Changes to a nanobody designed against PilY2

The target was type 4 fimbrial biogenesis protein PilY2, from Pseudomonadota.

Target sequence: MKVLPMLLALAVPGLCWAEDPQTFEGAGVVFEVQVEKNLVDIDHRLYRLPNSTVRNGMPSLFQVKPGSVVSYSGTVSQPWSTITDIYIHKQMSEQELAEMIEKEQPRQDGEEQPR

Starting nanobody, numbered sequentially along the chain: QVQLVESGGGSVQAGGSLRLSCAASGNTSSIFLTGWFRQAPGKEREGVAALERKRLIRYYADSVKGRFTVSLDNAKNTVYLQMNSLKPEDTALYYCAATHKPIYYLILPVGNYDYWGQGTQVTVSA

Structure prediction before any mutation:
Amino acid sequence: MKVLPMLLALAVPGLCWAEDPQTFEGAGVVFEVQVEKNLVDIDHRLYRLPNSTVRNGMPSLFQVKPGSVVSYSGTVSQPWSTITDIYIHKQMSEQELAEMIEKEQPRQDGEEQPR
Amino acid sequence: QVQLVESGGGSVQAGGSLRLSCAASGNTSSIFLTGWFRQAPGKEREGVAALERKRLIRYYADSVKGRFTVSLDNAKNTVYLQMNSLKPEDTALYYCAATHKPIYYLILPVGNYDYWGQGTQVTVSA
């Protein structure tokens, strides 16, 4: 799969201007999981978390939940960047998560999409 | 307005390491992305790495992933590029750049960045 994008970039003159594939990595807290849409909200940003992203033989989508403290990496994509690896460091309680949300700065109005 | 000053460039043998610094001043609290770019002679300027200031999400061109690391020292308003396992093809003039615009796709294109430093030279000898 990954070889095909590189071959297309080399073989098509217009695509030789394409940027190298972009990767990303970060850490944050899971706020919501939309299992049926393969989406996860981390620090108020949506990411695609496909079933092919697995840990311990299970899709990570079924292991993360609100309050999961995670580190993640993946590839930049549209409409949501795709997480290809994710690790749960610990699980915040519902009270801890609620306290964190209460302390958030003004201008965060509960929307999942960053502006 | 944002002013950016790079430092830390120099000459090193292949396999060596360098750390570049990008000191920011002015209206730095509203910076969304700080990026590192490079331009070798006869080539177009290309994005190498970027850091999203608020969430500390790091972005890399595939050609440098695993070798380069971007980071922030918030107290000094300084973004670093740690370059390890350097190769002769990493030889270039390196720039830092910044934008206030929230950009979530195609992070490394040059046209997304509004403020630029003057550049610092990195030379990697075989």

All structures and effects on binding described here were computed, and none was measured.

(1) Y105F, in the binder's CDR3, left predicted binding essentially unchanged. The tyrosine had rested against Q78 in a target loop, and phenylalanine did the same, which suggested that the hydroxyl added little. The starting design remained the running best.

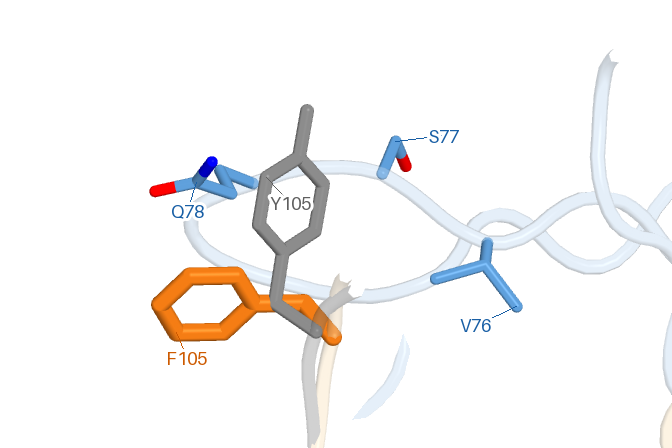
Y105F, with the old side chain in gray, the new one in orange, and target V76, S77 and Q78 in blue. Only one of the repeated predictions is pictured each time, with dashes for its possible hydrogen bonds; the text counts only contacts that most of the models share.

(2) Y59S, in CDR2, came out far behind in the prediction. The tyrosine had lain against target F24 and V76, whereas the serine variant could not be placed on the target with confidence. Serine was probably too small to cover that hydrophobic patch, and Y59 was retained.

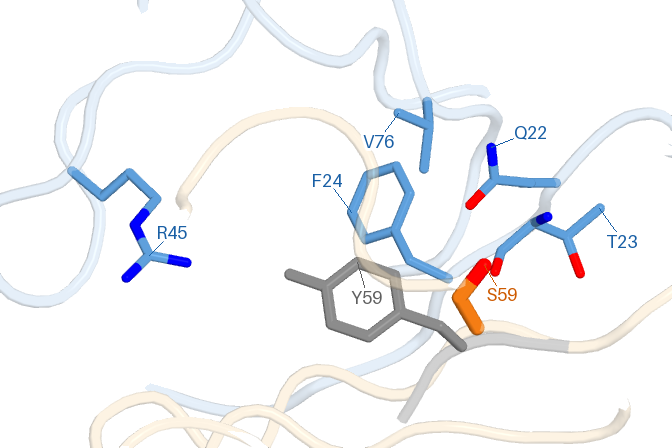
Y59S laid onto the earlier design's pose, near target F24, R45 and V76.

(3) With H100F, in CDR3, computed binding went up. Neither histidine nor phenylalanine kept up any contact with the target, so the contacts did not explain the gain. An effect on the shape of the binder's own loop was one possibility. This variant became the running best.

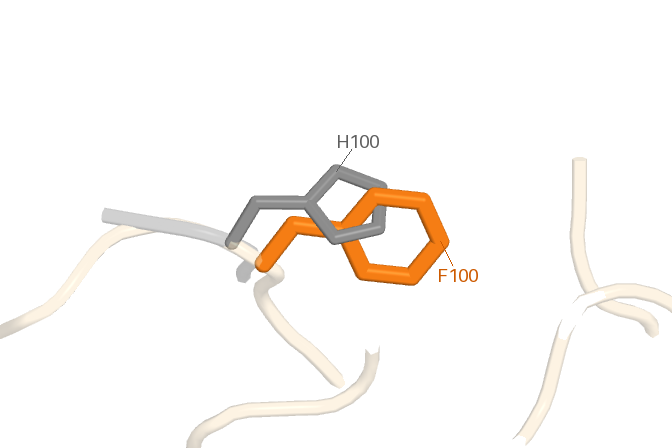
H100F, with no target residue close enough to be drawn.

(4) L106N, also in CDR3, improved predicted binding. Leucine had only grazed target Q22, while asparagine brushed Q22, V76 and Q78. A small amide may have suited a spot near glutamines better than a hydrophobic side chain did, although no new hydrogen bond appeared. The change was carried forward with H100F.

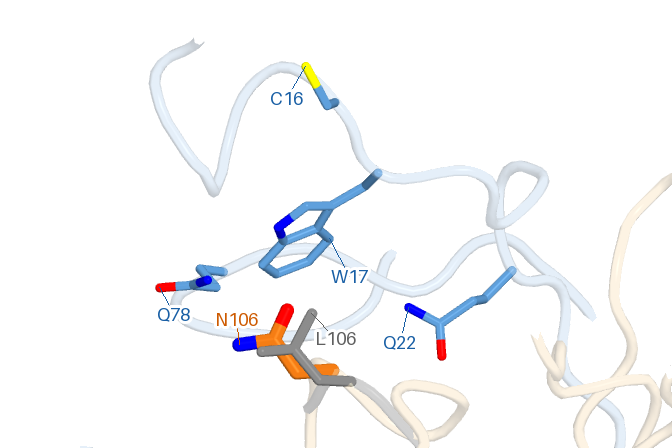
L106N beside target C16, W17, Q22 and Q78.

(5) T28V, in CDR1, came out about level with the running best in the prediction. Neither residue had a lasting contact with the target, so exchanging a hydroxyl for a methyl group apparently mattered little here. The change was not kept.

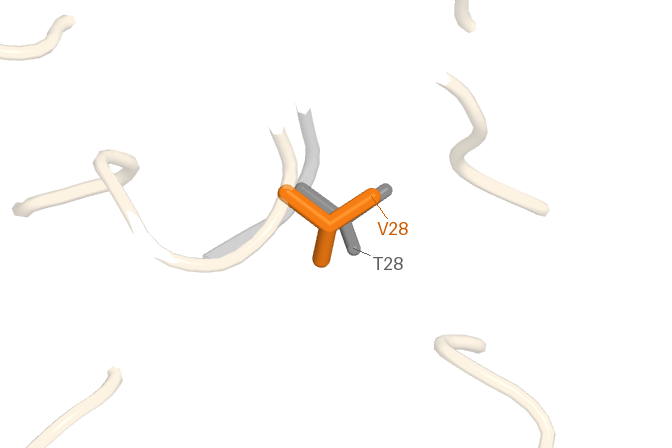
T28V, with no target residue within drawing range.

(6) L108A, in CDR3, made a much poorer predicted binder. Leucine had pressed against target Q22 and hydrogen-bonded to it through its own backbone, but alanine held no steady contact. The binder also shifted, separating its I57 from target F24 and its Y105 from target Q78. Since alanine has the same backbone groups, the leucine side chain seemed to help seat the loop, and with it the wider interface. L108 stayed.

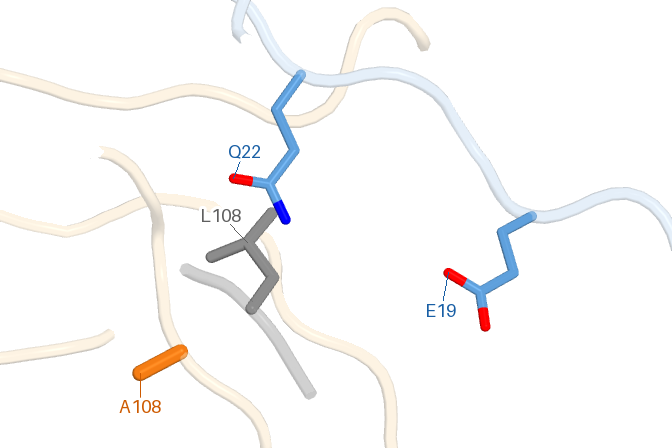
L108A near target E19 and Q22.

(7) After L56V, in CDR2, predicted binding was much as before. Both side chains only skimmed target E25. A salt bridge appeared elsewhere, between binder K54 and target E111, but it brought no clear net benefit, and the running best kept its leucine.

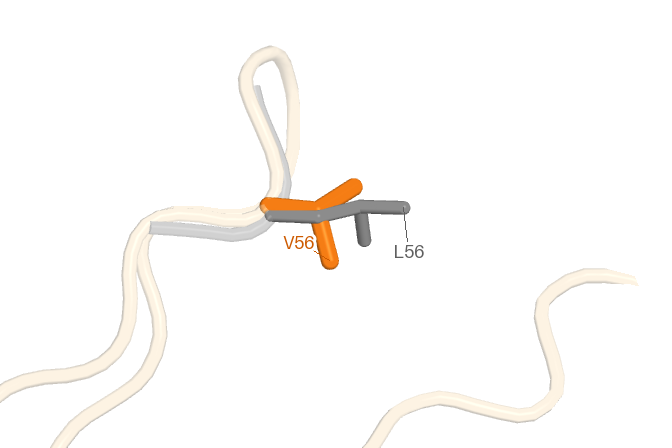
L56V, with no target residue near enough to show.

(8) I57R, in CDR2, was expected to reduce affinity greatly. Isoleucine had sat against the ring of target F24, and with arginine there was no reliable model of the complex. A long, charged side chain was presumably hard to accommodate at this hydrophobic contact. The change was dropped.

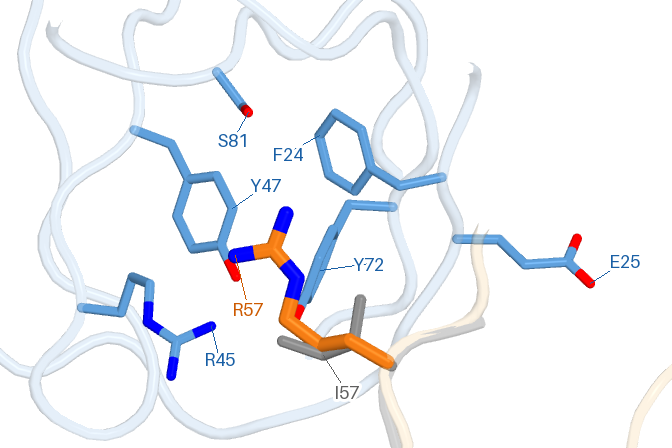
I57R overlaid on the earlier design's pose, among target F24, R45, Y47 and Y72.

(9) R58K, in CDR2, made no appreciable difference to computed binding. In the running best, R58 lay against E25 on a target strand, and their backbones were hydrogen-bonded. Lysine preserved both interactions, as seemed reasonable for another long, positive side chain beside a glutamate. Arginine remained in place.

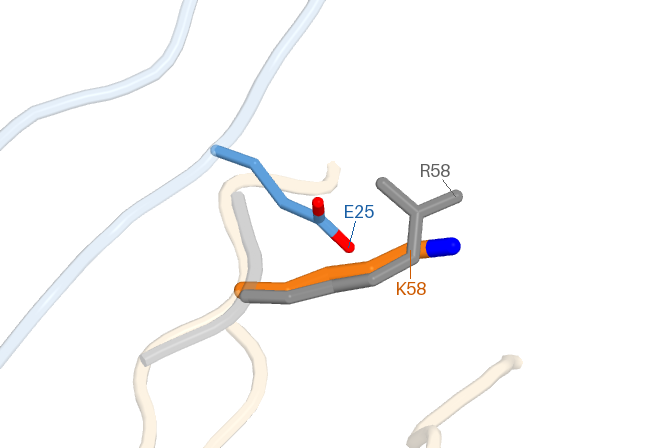
R58K next to target E25.

(10) Computed binding went down steeply with I57L. Where the binder's isoleucine had met target F24, leucine leaned on target Y72 instead. The two side chains have the same size and differ in branching, so hydrophobicity alone was evidently not enough. Together with I57R, this pointed to a need for a particular fit against F24, and I57 was kept.

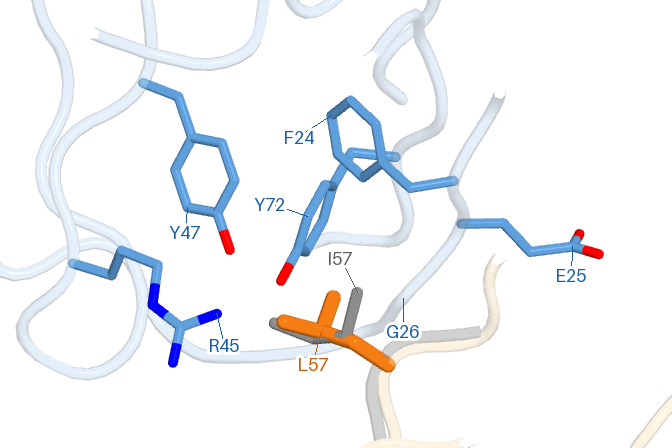
I57L among target F24, R45, Y47 and Y72.

(11) R58T came out behind in the prediction. Threonine kept the backbone hydrogen bond with target E25 but lost the packing that arginine had provided. Its short, neutral side chain probably could not lie along the glutamate as arginine and lysine had. The running best did not change.

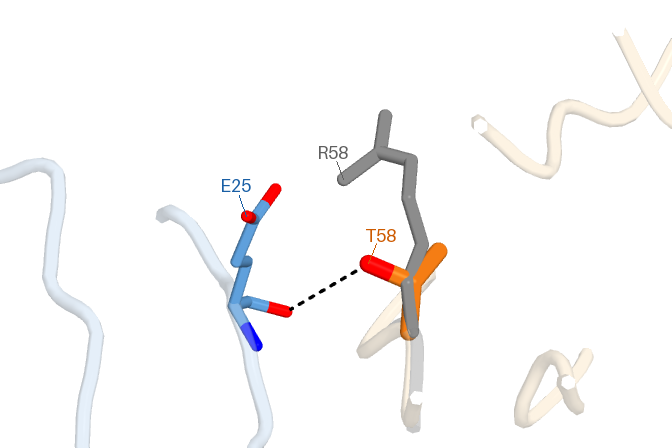
R58T alongside target E25.

(12) F32N, in CDR1, gave a better predicted binder. Phenylalanine had made only glancing contact with target R45, and asparagine had no steady contact at all. The gains lay elsewhere: binder Y59 formed a hydrogen bond to target R45, while binder Y104 settled against target E111 and hydrogen-bonded to the backbone of E112. Removing the bulky ring may have let nearby residues fit more closely. F32N joined H100F and L106N in the running best.

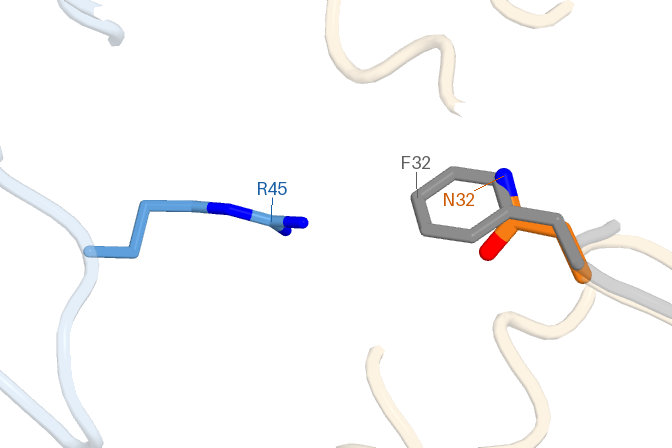
F32N near target R45.

(13) Y59T sharply reduced predicted binding. The binder's tyrosine now combined its packing on target F24 and V76 with the hydrogen bond to R45, and the threonine variant had no dependable placement. Like serine, threonine offered a hydroxyl but probably lacked the reach and surface of the ring. It was not adopted.

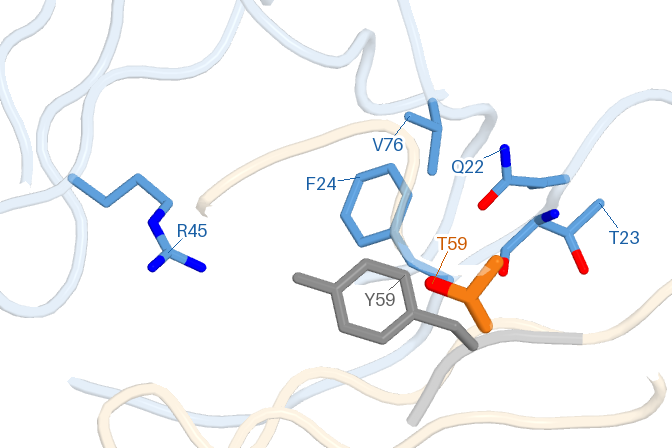
Y59T superposed on the earlier design's pose, with target F24, R45 and V76.

(14) R58L fell far behind the running best in the prediction. Arginine at this stage made a salt bridge with target E25, in addition to the packing and backbone hydrogen bond. Leucine kept the latter two but could not pair with the charge. Also lost were the hydrogen bond from binder Y59 to target R45, the backbone bond from binder D62 to target P21, and the contact of binder P102 with target G110. With lysine tolerated earlier and both neutral replacements behind, positive charge appeared to matter. R58 stayed.

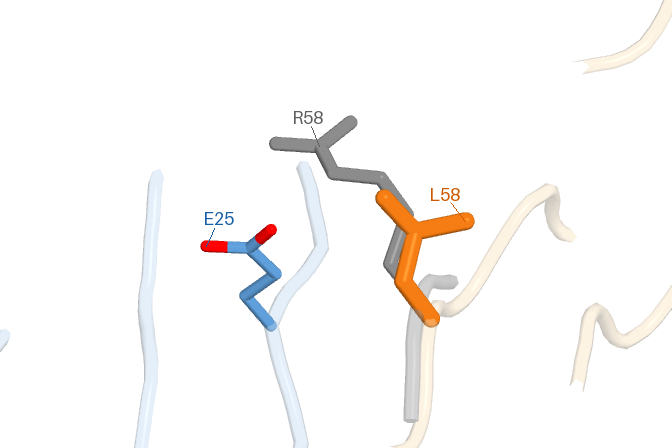
R58L beside target E25.

(15) N106L, which restored the starting residue in CDR3, was expected to weaken affinity substantially. Asparagine had lightly touched target Q22, V76 and Q78, and leucine reached only the first two. Binder Y59 lost its hydrogen bond to target R45, and binder P102 and Y104 stopped packing on target G110 and E111, respectively. This agreed in direction with variant 4 and suggested that the position acted largely by influencing how other residues sat. Asparagine was retained.

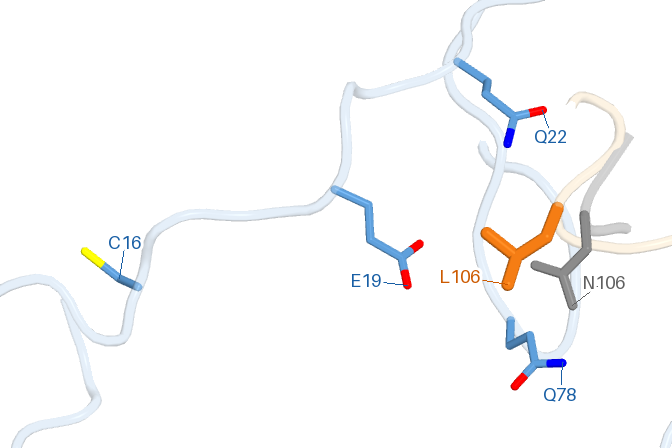
N106L with target C16, E19, Q22 and Q78.

(16) R55Y, in CDR2, produced a far poorer predicted binder. Arginine had hydrogen-bonded to the backbone of target D43, formed a salt bridge with target E111, and lain against target R45 despite their like charges. The tyrosine variant yielded no trustworthy pose. The arginine's polar interactions probably outweighed the repulsion, and a neutral ring seemed unable to replace them. The change was set aside.

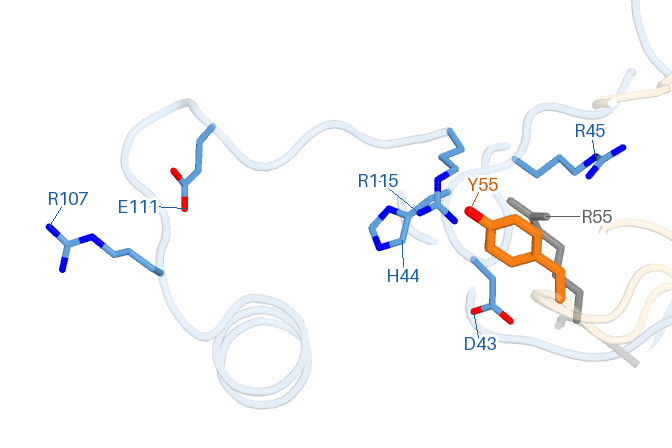
R55Y near target D43, H44, R45 and E111.

(17) Predicted binding was reduced by Y105I, in CDR3. Isoleucine kept the tyrosine's contact with target Q78 and added one with V76, so the contacts alone did not account for the decline. Given that phenylalanine had been tolerated, a flat aromatic ring may have fitted here better than a branched side chain. The running best kept Y105.

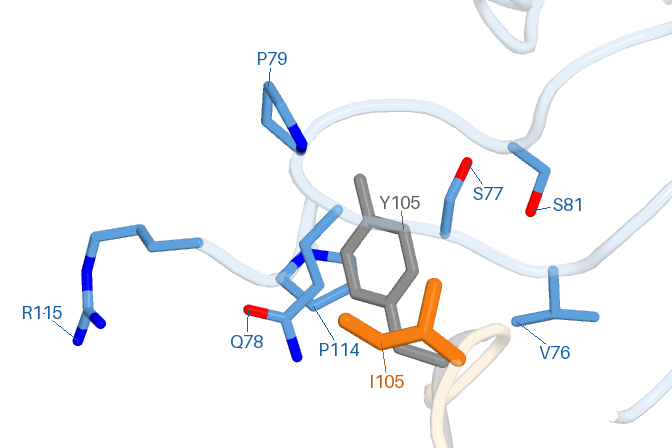
Y105I beside target V76, S77, Q78 and P79.

(18) With Y59V, computed binding dropped heavily. Tyrosine had engaged target F24, V76 and R45, whereas the position of the valine variant on the target was uncertain. A small hydrophobic residue thus fared as poorly as the small polar ones, which supported the idea that the site needed the size and reach of the ring. The change was not kept.

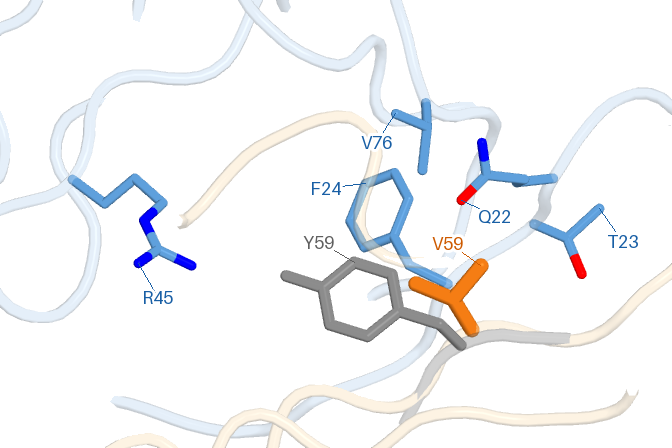
Y59V laid onto the earlier design's pose, beside target F24, R45 and V76.

The best design overall was variant 12, carrying F32N+H100F+L106N. It came out far ahead of the starting nanobody in the prediction, and its interface was modelled with confidence.

Final sequence: QVQLVESGGGSVQAGGSLRLSCAASGNTSSINLTGWFRQAPGKEREGVAALERKRLIRYYADSVKGRFTVSLDNAKNTVYLQMNSLKPEDTALYYCAATFKPIYYNILPVGNYDYWGQGTQVTVSA

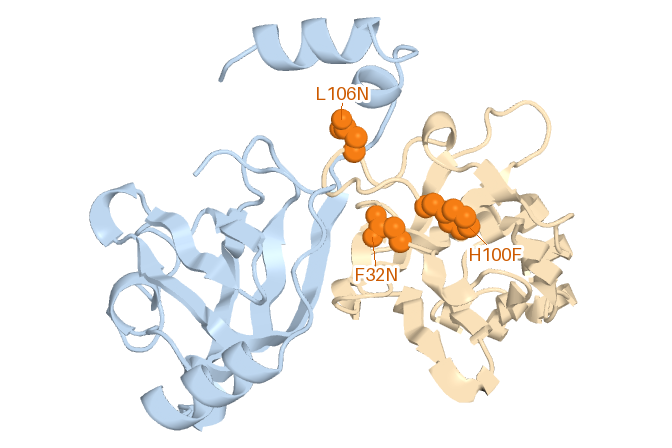
The whole final complex, with the target in pale blue, the binder in pale orange, and the side chains of F32N+H100F+L106N as orange spheres.

Against PilY2, the predictions favored a binder that laid CDR2 and the adjoining framework along target P21 to E25. Binder R58, Y60 and D62 paired backbone to backbone with target E25, T23 and P21, respectively. The CDR2 side chains that were preferred were isoleucine at 57 against target F24, tyrosine at 59 spanning target F24, V76 and R45, and arginine at 55 reaching target D43 and E111. Binder position 58 did best with a long, positive side chain beside target E25. Binder E52 also formed a salt bridge with target R45, though it was never varied.

In CDR3, the predictions favored leucine over alanine at 108, against target Q22, and an aromatic ring at 105, against target Q78. Binder P102 and Y104, both untested, covered target G110 to Q113. The improvements all came from binder positions with little or no direct contact: asparagine at 32 and 106, and phenylalanine at 100. The changes to avoid, on these predictions, were a small residue at 59, arginine or even leucine at 57, loss of the positive charge at 55 or 58, trimming 108 to alanine, loss of the ring at 105, and a return to leucine at 106.